# Varying a nanobody against the pyrin domain of Pyrin and HIN domain-containing protein 1

Our target is the pyrin domain of human Pyrin and HIN domain-containing protein 1.

Target sequence: MANNYKKIVLLKGLEVINDYHFRIVKSLLSNDLKLNPKMKEEYDKIQIADLMEEKFPGDAGLGKLIEFFKEIPTLGDLAETLKREKLK

Starting nanobody: EVQLVESGGGLVQPGGSLTLSCAASGFIISILLTAWYRQAPGKKRELVAGIDSDGTTYYMDSVKGRFTISRDNAKNSVYLQMNSLRAEDTAVYYCATFLTEDGRLRAVWGQGTLVTVSS

Predicted starting complex, target first:
């Protein structure tokens, strides 16, 4: 079970979205992850998944991603996919 | 009482310019991510540009270099300067901001403003 939520966040969440959506997701995470402008420009999907694992207990990071994908146009189906993964 | 109102849309010739405004009331827009989206008839709504609380800006490739997003904190407003307009930029433009209330993300949308670029 260790890192199971990080794998879901990275492989079924962040890696699935295009670069524009990833930039929006980093912006939405900025306060939680303490991202400055350089980190927002430079951090890749792996580095963001690592920070999410560090900062969010349990499955809370996956929950955040589901929330974001529900509210971002065109990502609603992905939000549903992640919800199903969270329940497993 | 949380509201976004877009304005500045209109009819313009190809190569022309327009400035869109997004005025916020009931919250402080400068501490949030604000984005412009657009939706052409029969198409899905797509991200155009965004500006976040620290001033970092984001653009889709097809508008980069032509569009500029900016913010005026004193007027609690976000702007989209659109230059070198093309027929494919014709759409209803919406501003959105992303609020967190009780730990949950909520998008707030304006009503939209129509931009028509004549062919």
């Amino acid at each position: 079970m260790a890192n199971n939520y990080k794998k879901i966040v990275l492989l079924k969440g962040l890696e699935v979205i295009n670069d524009y959506h990833f930039r929006i997701v980093k912006s939405l995470l900025s306060n939680d992850l303490k991202l400055n402008p350089k980190m927002k420009e430079e951090y890749d999907k792996i580095q963001i998944a690592d920070l999410m694992e560090e900062k969010f207990p349990g499955d809370a990071g996956l929950g955040k991603l589901i929330e974001f994908f529900k509210e971002i146009p065109t990502l609603g189906d992905l939000a549903e996919t992640l919800k199903r993964e969270k329940l497993k | 009482e949380v509201q976004l109102v877009e304005s500045g849309g209109g009819l313009v010739q190809p190569g022309g310019s327009l400035t869109l405004s997004c005025a916020a009331s009931g919250f402080i827009i400068s501490i949030l991510l604000t984005a412009w989206y657009r939706q052409a008839p029969g198409k899905k709504r797509e991200l155009v540009a965004g500006i976040d609380s620290d001033g970092t800006t984001y653009y889709m490739d097809s508008v980069k270099g032509r569009f500029t997003i900016s913010r005026d904190n004193a007027k609690n407003s976000v702007y989209l300067q659109m230059n070198s307009l093309r027929a494919e930029d014709t759409a209803v433009y919406y501003c959105a901001t992303f609020l967190t209330e009780d730990g949950r993300l909520r998008a707030v949308w304006g009503q939209g403003t129509l931009v028509t670029v004549s062919s």

Every structure and outcome here comes from computation, and none from experiment.

## Step 1: L33S/D52S/D54E

Let's begin in the binder's first two loops. In CDR1, Leu33 rests against the target's Ile24, Ser27 and Leu28. In CDR2, Asp52 hydrogen-bonds to target Ser27, Asp54 touches target Pro37, and both form salt bridges with target Lys40.

Of the two, our starting baseline and this variant, the better predicted binder is the baseline, by far. The variant has no reliable pose to inspect. Removing a hydrophobic side chain while disturbing both salt bridges may be too much, though we can't apportion the blame.

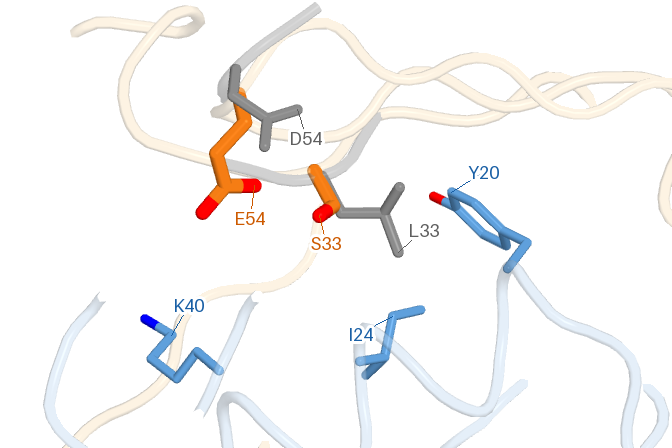
L33S and D54E near target Tyr20, Ile24 and Lys40, with the old binder laid onto the new pose, old side chains gray, new ones orange and target residues blue. Each close-up shows one of several predicted models, with close polar atoms joined by dashes; only those that persist from model to model count as bonds in the text.

## Step 2: T56Y

Next comes the binder's Thr56, in CDR2, which only grazes target Pro37 and Lys40.

Introduced into this binder, T56Y is predicted to be neutral for binding, so we keep threonine. The tyrosine lies against target Lys40 and Glu41 and hydrogen-bonds to the latter. Elsewhere, some contacts form and others break, so the gains and losses may cancel.

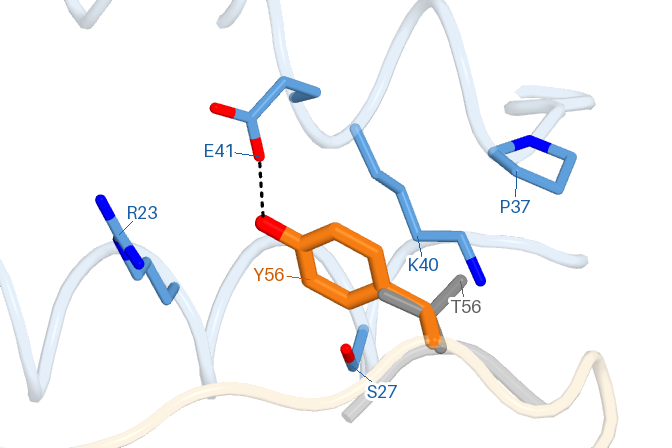
T56Y with target Arg23, Ser27, Pro37, Lys40 and Glu41.

## Step 3: T56I/D102G/R106K

Now we change that same lightly engaged threonine along with two CDR3 residues: Asp102, which has no lasting target contact, and Arg106, which brushes target Glu71.

The predicted effect on the binder's hold is a loosening, and the baseline stands. Ile56 settles against target Pro37 and Lys40, while Gly102 and Lys106 only skim the target. The binder's Leu33 and Tyr58 both lose target Ser27, which may contribute, but no single replacement is clearly responsible.

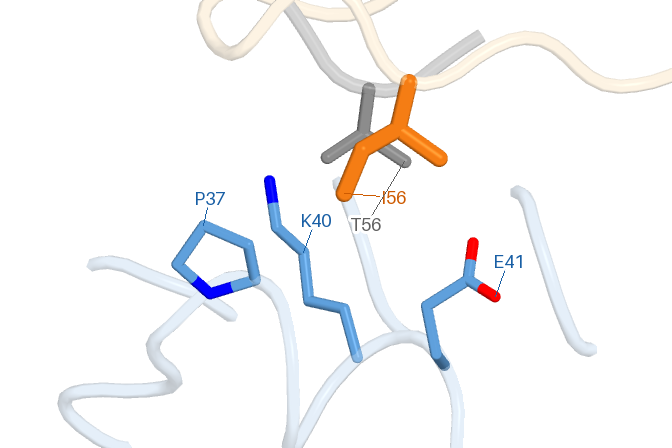
T56I with target Pro37, Lys40 and Glu41.

## Step 4: R106E

What if we reverse the charge of the binder's Arg106, with its glancing contact to target Glu71?

In the prediction, the binder bearing R106E underperforms the baseline, and we set it aside. Glu106 brushes the same target residue, so the contacts don't explain the drop. Repulsion between neighboring negative charges is a reasonable guess.

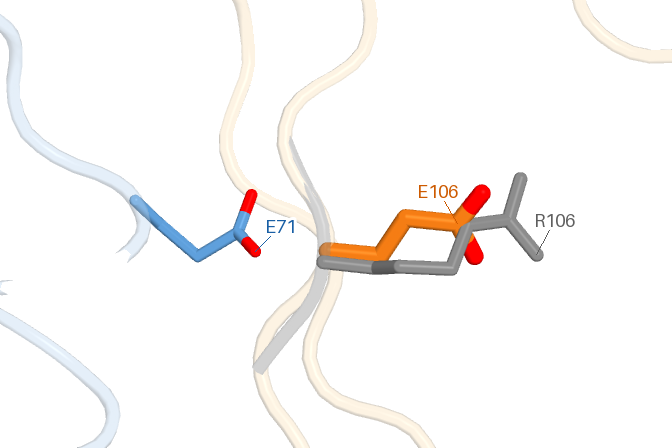
R106E with target Glu71.

## Step 5: Y58I

Back in CDR2, Tyr58 leans on Arg23 and Ser27 in a target helix.

Between the baseline and the Y58I variant, the better predicted binder is the variant, slightly, and it becomes our baseline. Ile58 sits against target Tyr20 and Arg23, and the binder's Leu105 picks up target Glu67. A compact, branched side chain may fit this stretch of helix a little better than the ring.

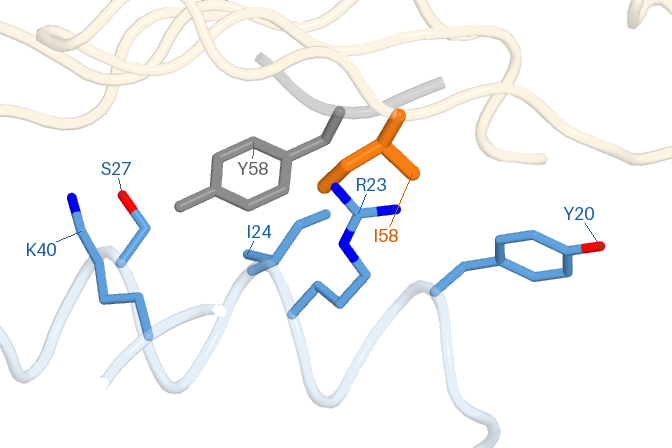
Y58I with target Tyr20, Arg23, Ile24, Ser27 and Lys40.

## Step 6: L105R

Let's look at Leu105 itself. This CDR3 residue nestles among target Leu28, Glu67, Phe68 and Glu71, with a backbone hydrogen bond to Glu67.

In this binder, L105R is a predicted setback for binding, so leucine stays. Arginine keeps the backbone bond, still touches target Leu28 and Phe68, and adds a hydrogen bond to the Leu28 backbone. However, it no longer packs against either glutamate. The new bond probably doesn't repay the cost of putting a charge on a hydrophobic patch.

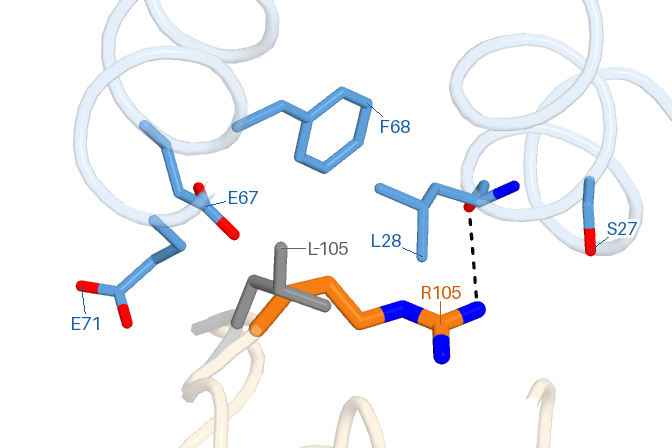
L105R with target Ser27, Leu28, Glu67, Phe68 and Glu71.

## Step 7: T56M

We return to the binder's Thr56, which in the current baseline makes no consistent contact with the target.

With T56M, the computed hold is tighter, and we carry it forward. Methionine reaches target Arg23 and Lys40, and the binder's Asp52 now also packs against target Ser27. Arginine and lysine have long hydrocarbon stems beneath their charges, which plausibly make good partners for an aliphatic, nonpolar side chain.

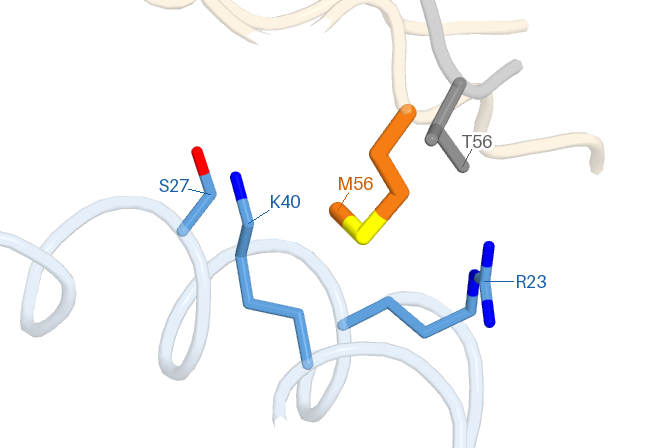
T56M with target Arg23, Ser27 and Lys40.

## Step 8: T57L/F98Y/R106K

Here the binder's Thr57 makes a backbone hydrogen bond to target Arg23. In CDR3, Phe98 lies against target Leu28 and Glu71, and Arg106 just reaches that glutamate.

The binder bearing these replacements is predicted to outperform the baseline, and takes its place. Yet Leu57, Tyr98 and Lys106 make the same contacts as their predecessors. The gain is unexplained, and the credit belongs to the group.

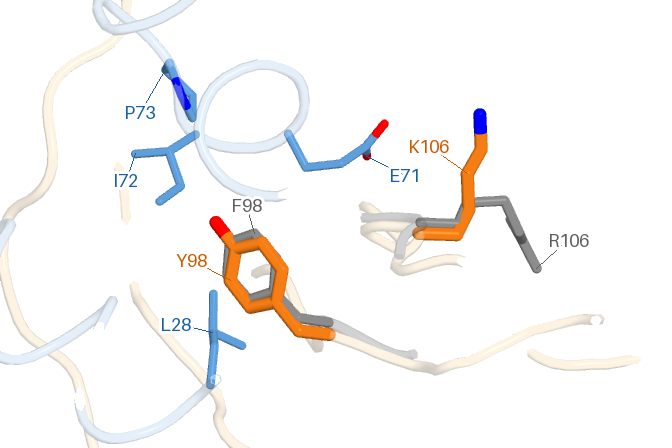
F98Y and R106K with target Leu28, Glu71, Ile72 and Pro73.

## Step 9: I29L/I58L/T100I

Among these binder residues, only Ile58 steadily engages the target, at Tyr20, Arg23 and Ile24. Ile29 sits in CDR1 and Thr100 in CDR3.

Of the two designs, the baseline is by far the better predicted binder, so it stays. Leu58 touches the same target residues, and the other two replacements remain out of contact. But the binder's Met56 loses target Arg23 and Lys40, and its Leu47 loses target Tyr20. Altered branching at position 58 might shift its neighbors, or the other replacements might reshape their loops.

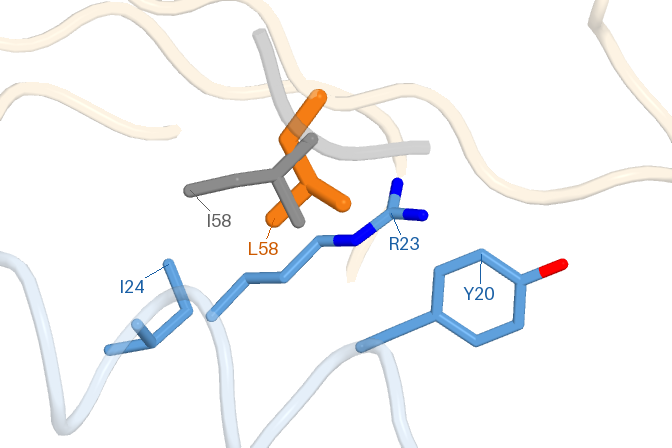
I58L with target Tyr20, Arg23 and Ile24.

## Step 10: L33T/D52F/L57T

Recall that the binder's Leu33 covers target Ile24, Ser27 and Leu28, while its Asp52 holds target Ser27 and Lys40. Leu57 supplies the backbone bond to target Arg23.

Introduced together, these replacements are a large setback for predicted binding, and we drop them. The model can't place the variant with any certainty. Threonine offers less hydrophobic surface, and phenylalanine can reproduce neither of the aspartate's polar interactions, so either could be at fault.

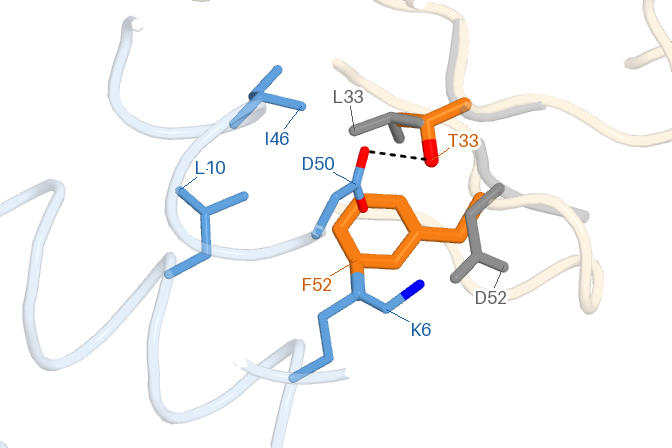
L33T and D52F near target Lys6, Leu10, Ile46 and Asp50, with the old binder laid onto the new pose.

## Step 11: I58Q/L105H/A107V

This step spans two binder loops. Ile58 meets target Tyr20, Arg23 and Ile24; Leu105 meets target Leu28, Glu67, Phe68 and Glu71; and Ala107 has a backbone hydrogen bond to that last glutamate.

The modelled hold becomes much looser, so the baseline remains. Gln58 hydrogen-bonds to target Arg23 but gives up Ile24. His105 bonds to target Lys64 but leaves Leu28. Val107 touches target Glu71 without the backbone bond, and the binder's Met56 loses packing too. The new polar contacts appear to be poor compensation.

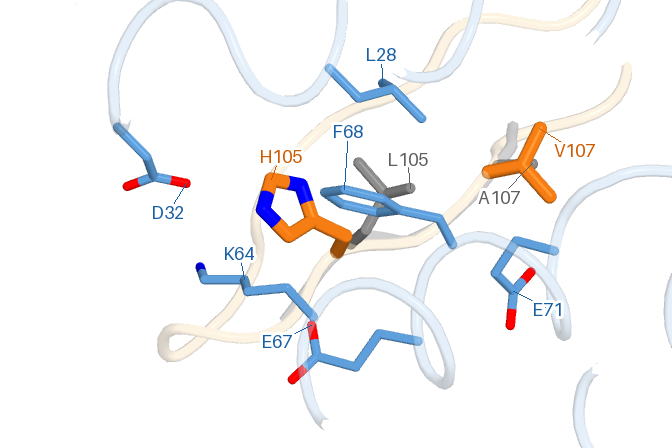
L105H and A107V with target Leu28, Asp32, Lys64, Glu67, Phe68 and Glu71.

## Step 12: D52Y/M56E/L105Y

In the baseline, Asp52 pairs with target Ser27 and Lys40, Met56 lies along target Arg23, Ser27 and Lys40, and Leu105 occupies the patch around target Leu28 and Phe68.

The binder bearing this set falls far below the baseline in the prediction, and isn't kept. No dependable pose emerges. Losing a salt bridge while fitting two large rings into the interface is a plausible cause.

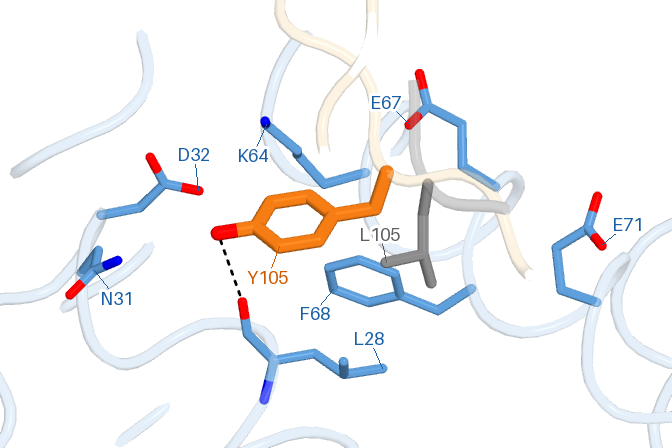
L105Y with target Leu28, Asn31, Asp32, Lys64, Glu67, Phe68 and Glu71.

## Step 13: D102G

Now we take the binder's Asp102 on its own. It has no steady partner on the target.

Of the baseline and the D102G variant, neither is the better predicted binder, and aspartate stays. Glycine finds no partner either, which suggests this side chain matters little. A salt bridge appears between framework Lys44 and target Asp77, without evident benefit.

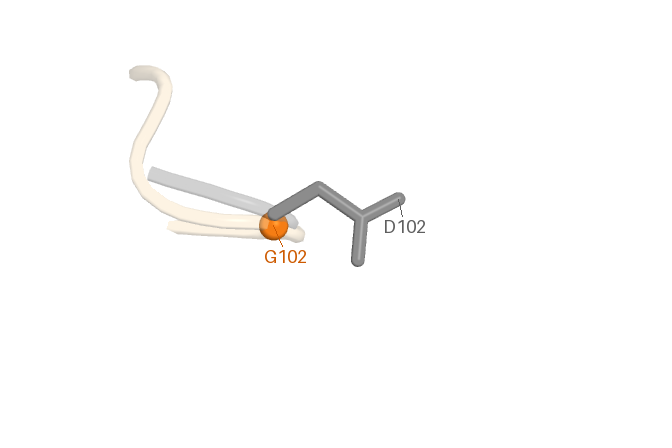
D102G, with no target residue close enough to be drawn.

## Step 14: M56D/L57D/Y98V

The binder's Met56 touches target Arg23, Ser27 and Lys40, its Leu57 has the backbone bond to that arginine, and its Tyr98 rests on target Leu28 and Glu71.

In this binder, the combination is a major predicted setback, and we leave it behind. The pose is too uncertain to read. The aspartates remove nonpolar surface and crowd negative charge into an already acidic CDR2, while valine may be too short to stand in for a ring.

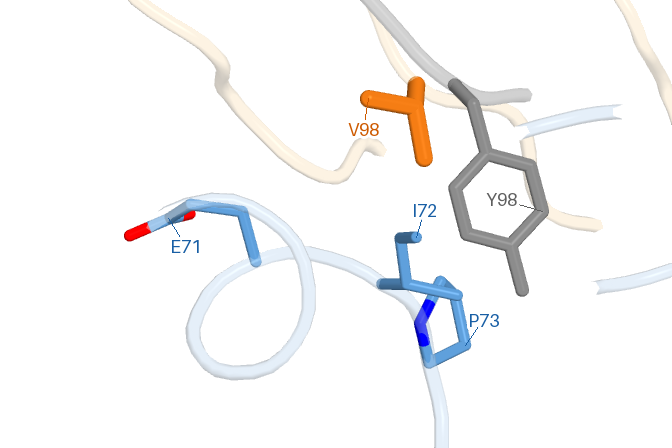
Y98V near target Glu71, Ile72 and Pro73, with the old binder laid onto the new pose.

## Step 15: I31D/L32H/E101I

Consider Ile31 and Leu32 in CDR1, and Glu101 in CDR3. None keeps up a contact with the target.

The expected hold is slightly tighter, and we adopt all three replacements. The new residues also stay out of contact. Elsewhere, the binder's Tyr98 gains a hydrogen bond to the backbone of target Glu71, and its Lys106 forms a salt bridge with the same residue, although Leu33 loses target Ser27. The benefit may be indirect, through how the loops settle.

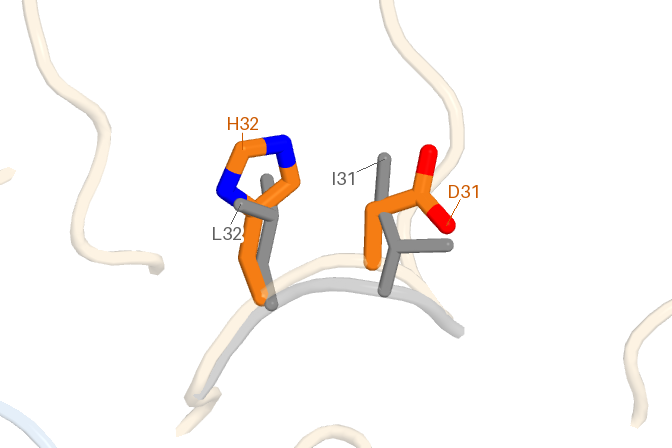
I31D and L32H, with no target residue close enough to be drawn.

## Step 16: L33H/D54S/M56Y

The binder's Leu33 now touches target Ile24 and Leu28. Asp54 touches target Pro37 and forms a salt bridge with Lys40, and Met56 lies against target Arg23 and Lys40.

The binder bearing these replacements is predicted to underperform the baseline badly, so we don't keep it. His33 hydrogen-bonds to target Ser27, Ser54 to target Lys40, and Tyr56 to target Arg23 and the Lys40 backbone. But the hydrophobic contacts at binder position 33, the salt bridge at 54 and the backbone bond at 57 are gone, and those losses likely dominate.

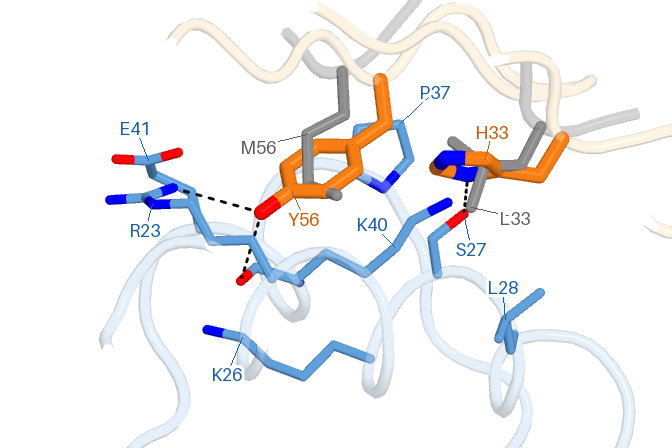
M56Y and L33H with target Arg23, Lys26, Ser27, Leu28, Pro37, Lys40 and Glu41.

## Step 17: M56I

Here the binder's Met56, lying against target Arg23 and Lys40, gives way to a shorter, branched side chain.

Between the baseline and the M56I variant, the prediction favors neither, so methionine stays. Isoleucine packs against target Pro37 and Glu41 instead, and the binder loses the Leu57 backbone bond and the Lys106 salt bridge. This position seems to offer an aliphatic side chain more than one workable resting place.

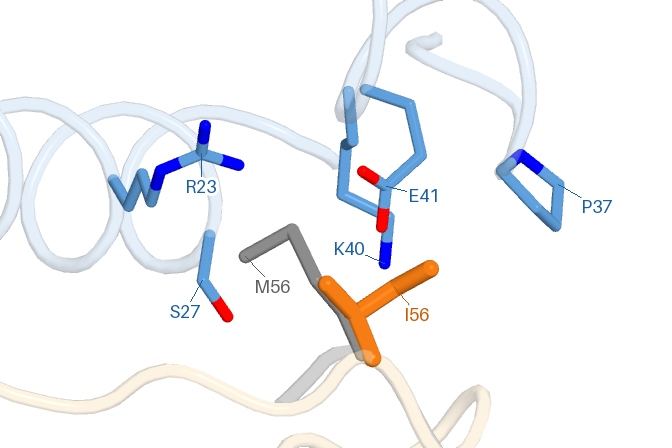
M56I with target Arg23, Ser27, Pro37, Lys40 and Glu41.

## What this target wants from a binder

The best of the series is the step 15 design, carrying I31D/L32H/T56M/T57L/Y58I/F98Y/E101I/R106K. It is predicted to bind far better than the start, and its interface is modelled with confidence.

Its sequence: EVQLVESGGGLVQPGGSLTLSCAASGFIISDHLTAWYRQAPGKKRELVAGIDSDGMLIYMDSVKGRFTISRDNAKNSVYLQMNSLRAEDTAVYYCATYLTIDGRLKAVWGQGTLVTVSS

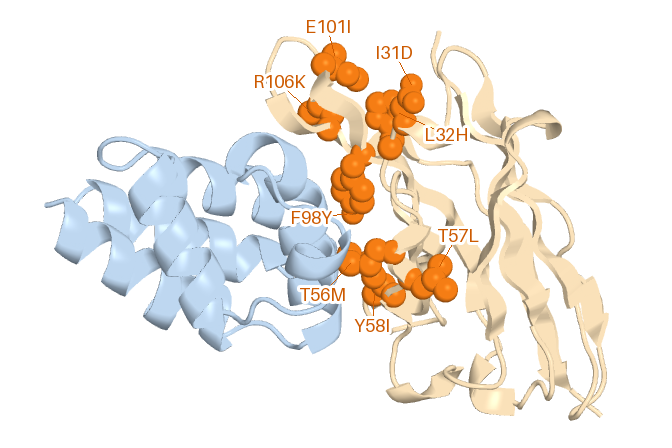
The whole final complex, with the target pale blue, the binder pale orange and side chains that differ from the start as orange spheres.

So what do the predictions favor? First, they favor hydrophobic cover for the target's helices: binder Leu33 on target Ile24 and Leu28, Leu105 on target Leu28 and Phe68, and Ile58 on target Tyr20, Arg23 and Ile24. The framework extends this surface, with Leu47 and Met60 on target Tyr20, and Tyr37, Arg45 and Trp109 on target Pro73, though no step tests those positions.

Second, they favor matching the target's charged residues. Aspartates at binder positions 52 and 54 pair with target Lys40, with methionine or isoleucine alongside at 56. Target Glu71 is met by an aromatic ring at binder position 98, a positive charge at 106 and a backbone hydrogen bond from Ala107.

As for what to avoid, single replacements argue against arginine at binder position 105 and glutamate at 106. Grouped replacements argue, less specifically, against polar residues at 33, bulky rings at 52 and acids at 56. Above all, the predictions favor keeping hydrophobic packing and salt bridges over trading them for extra hydrogen bonds.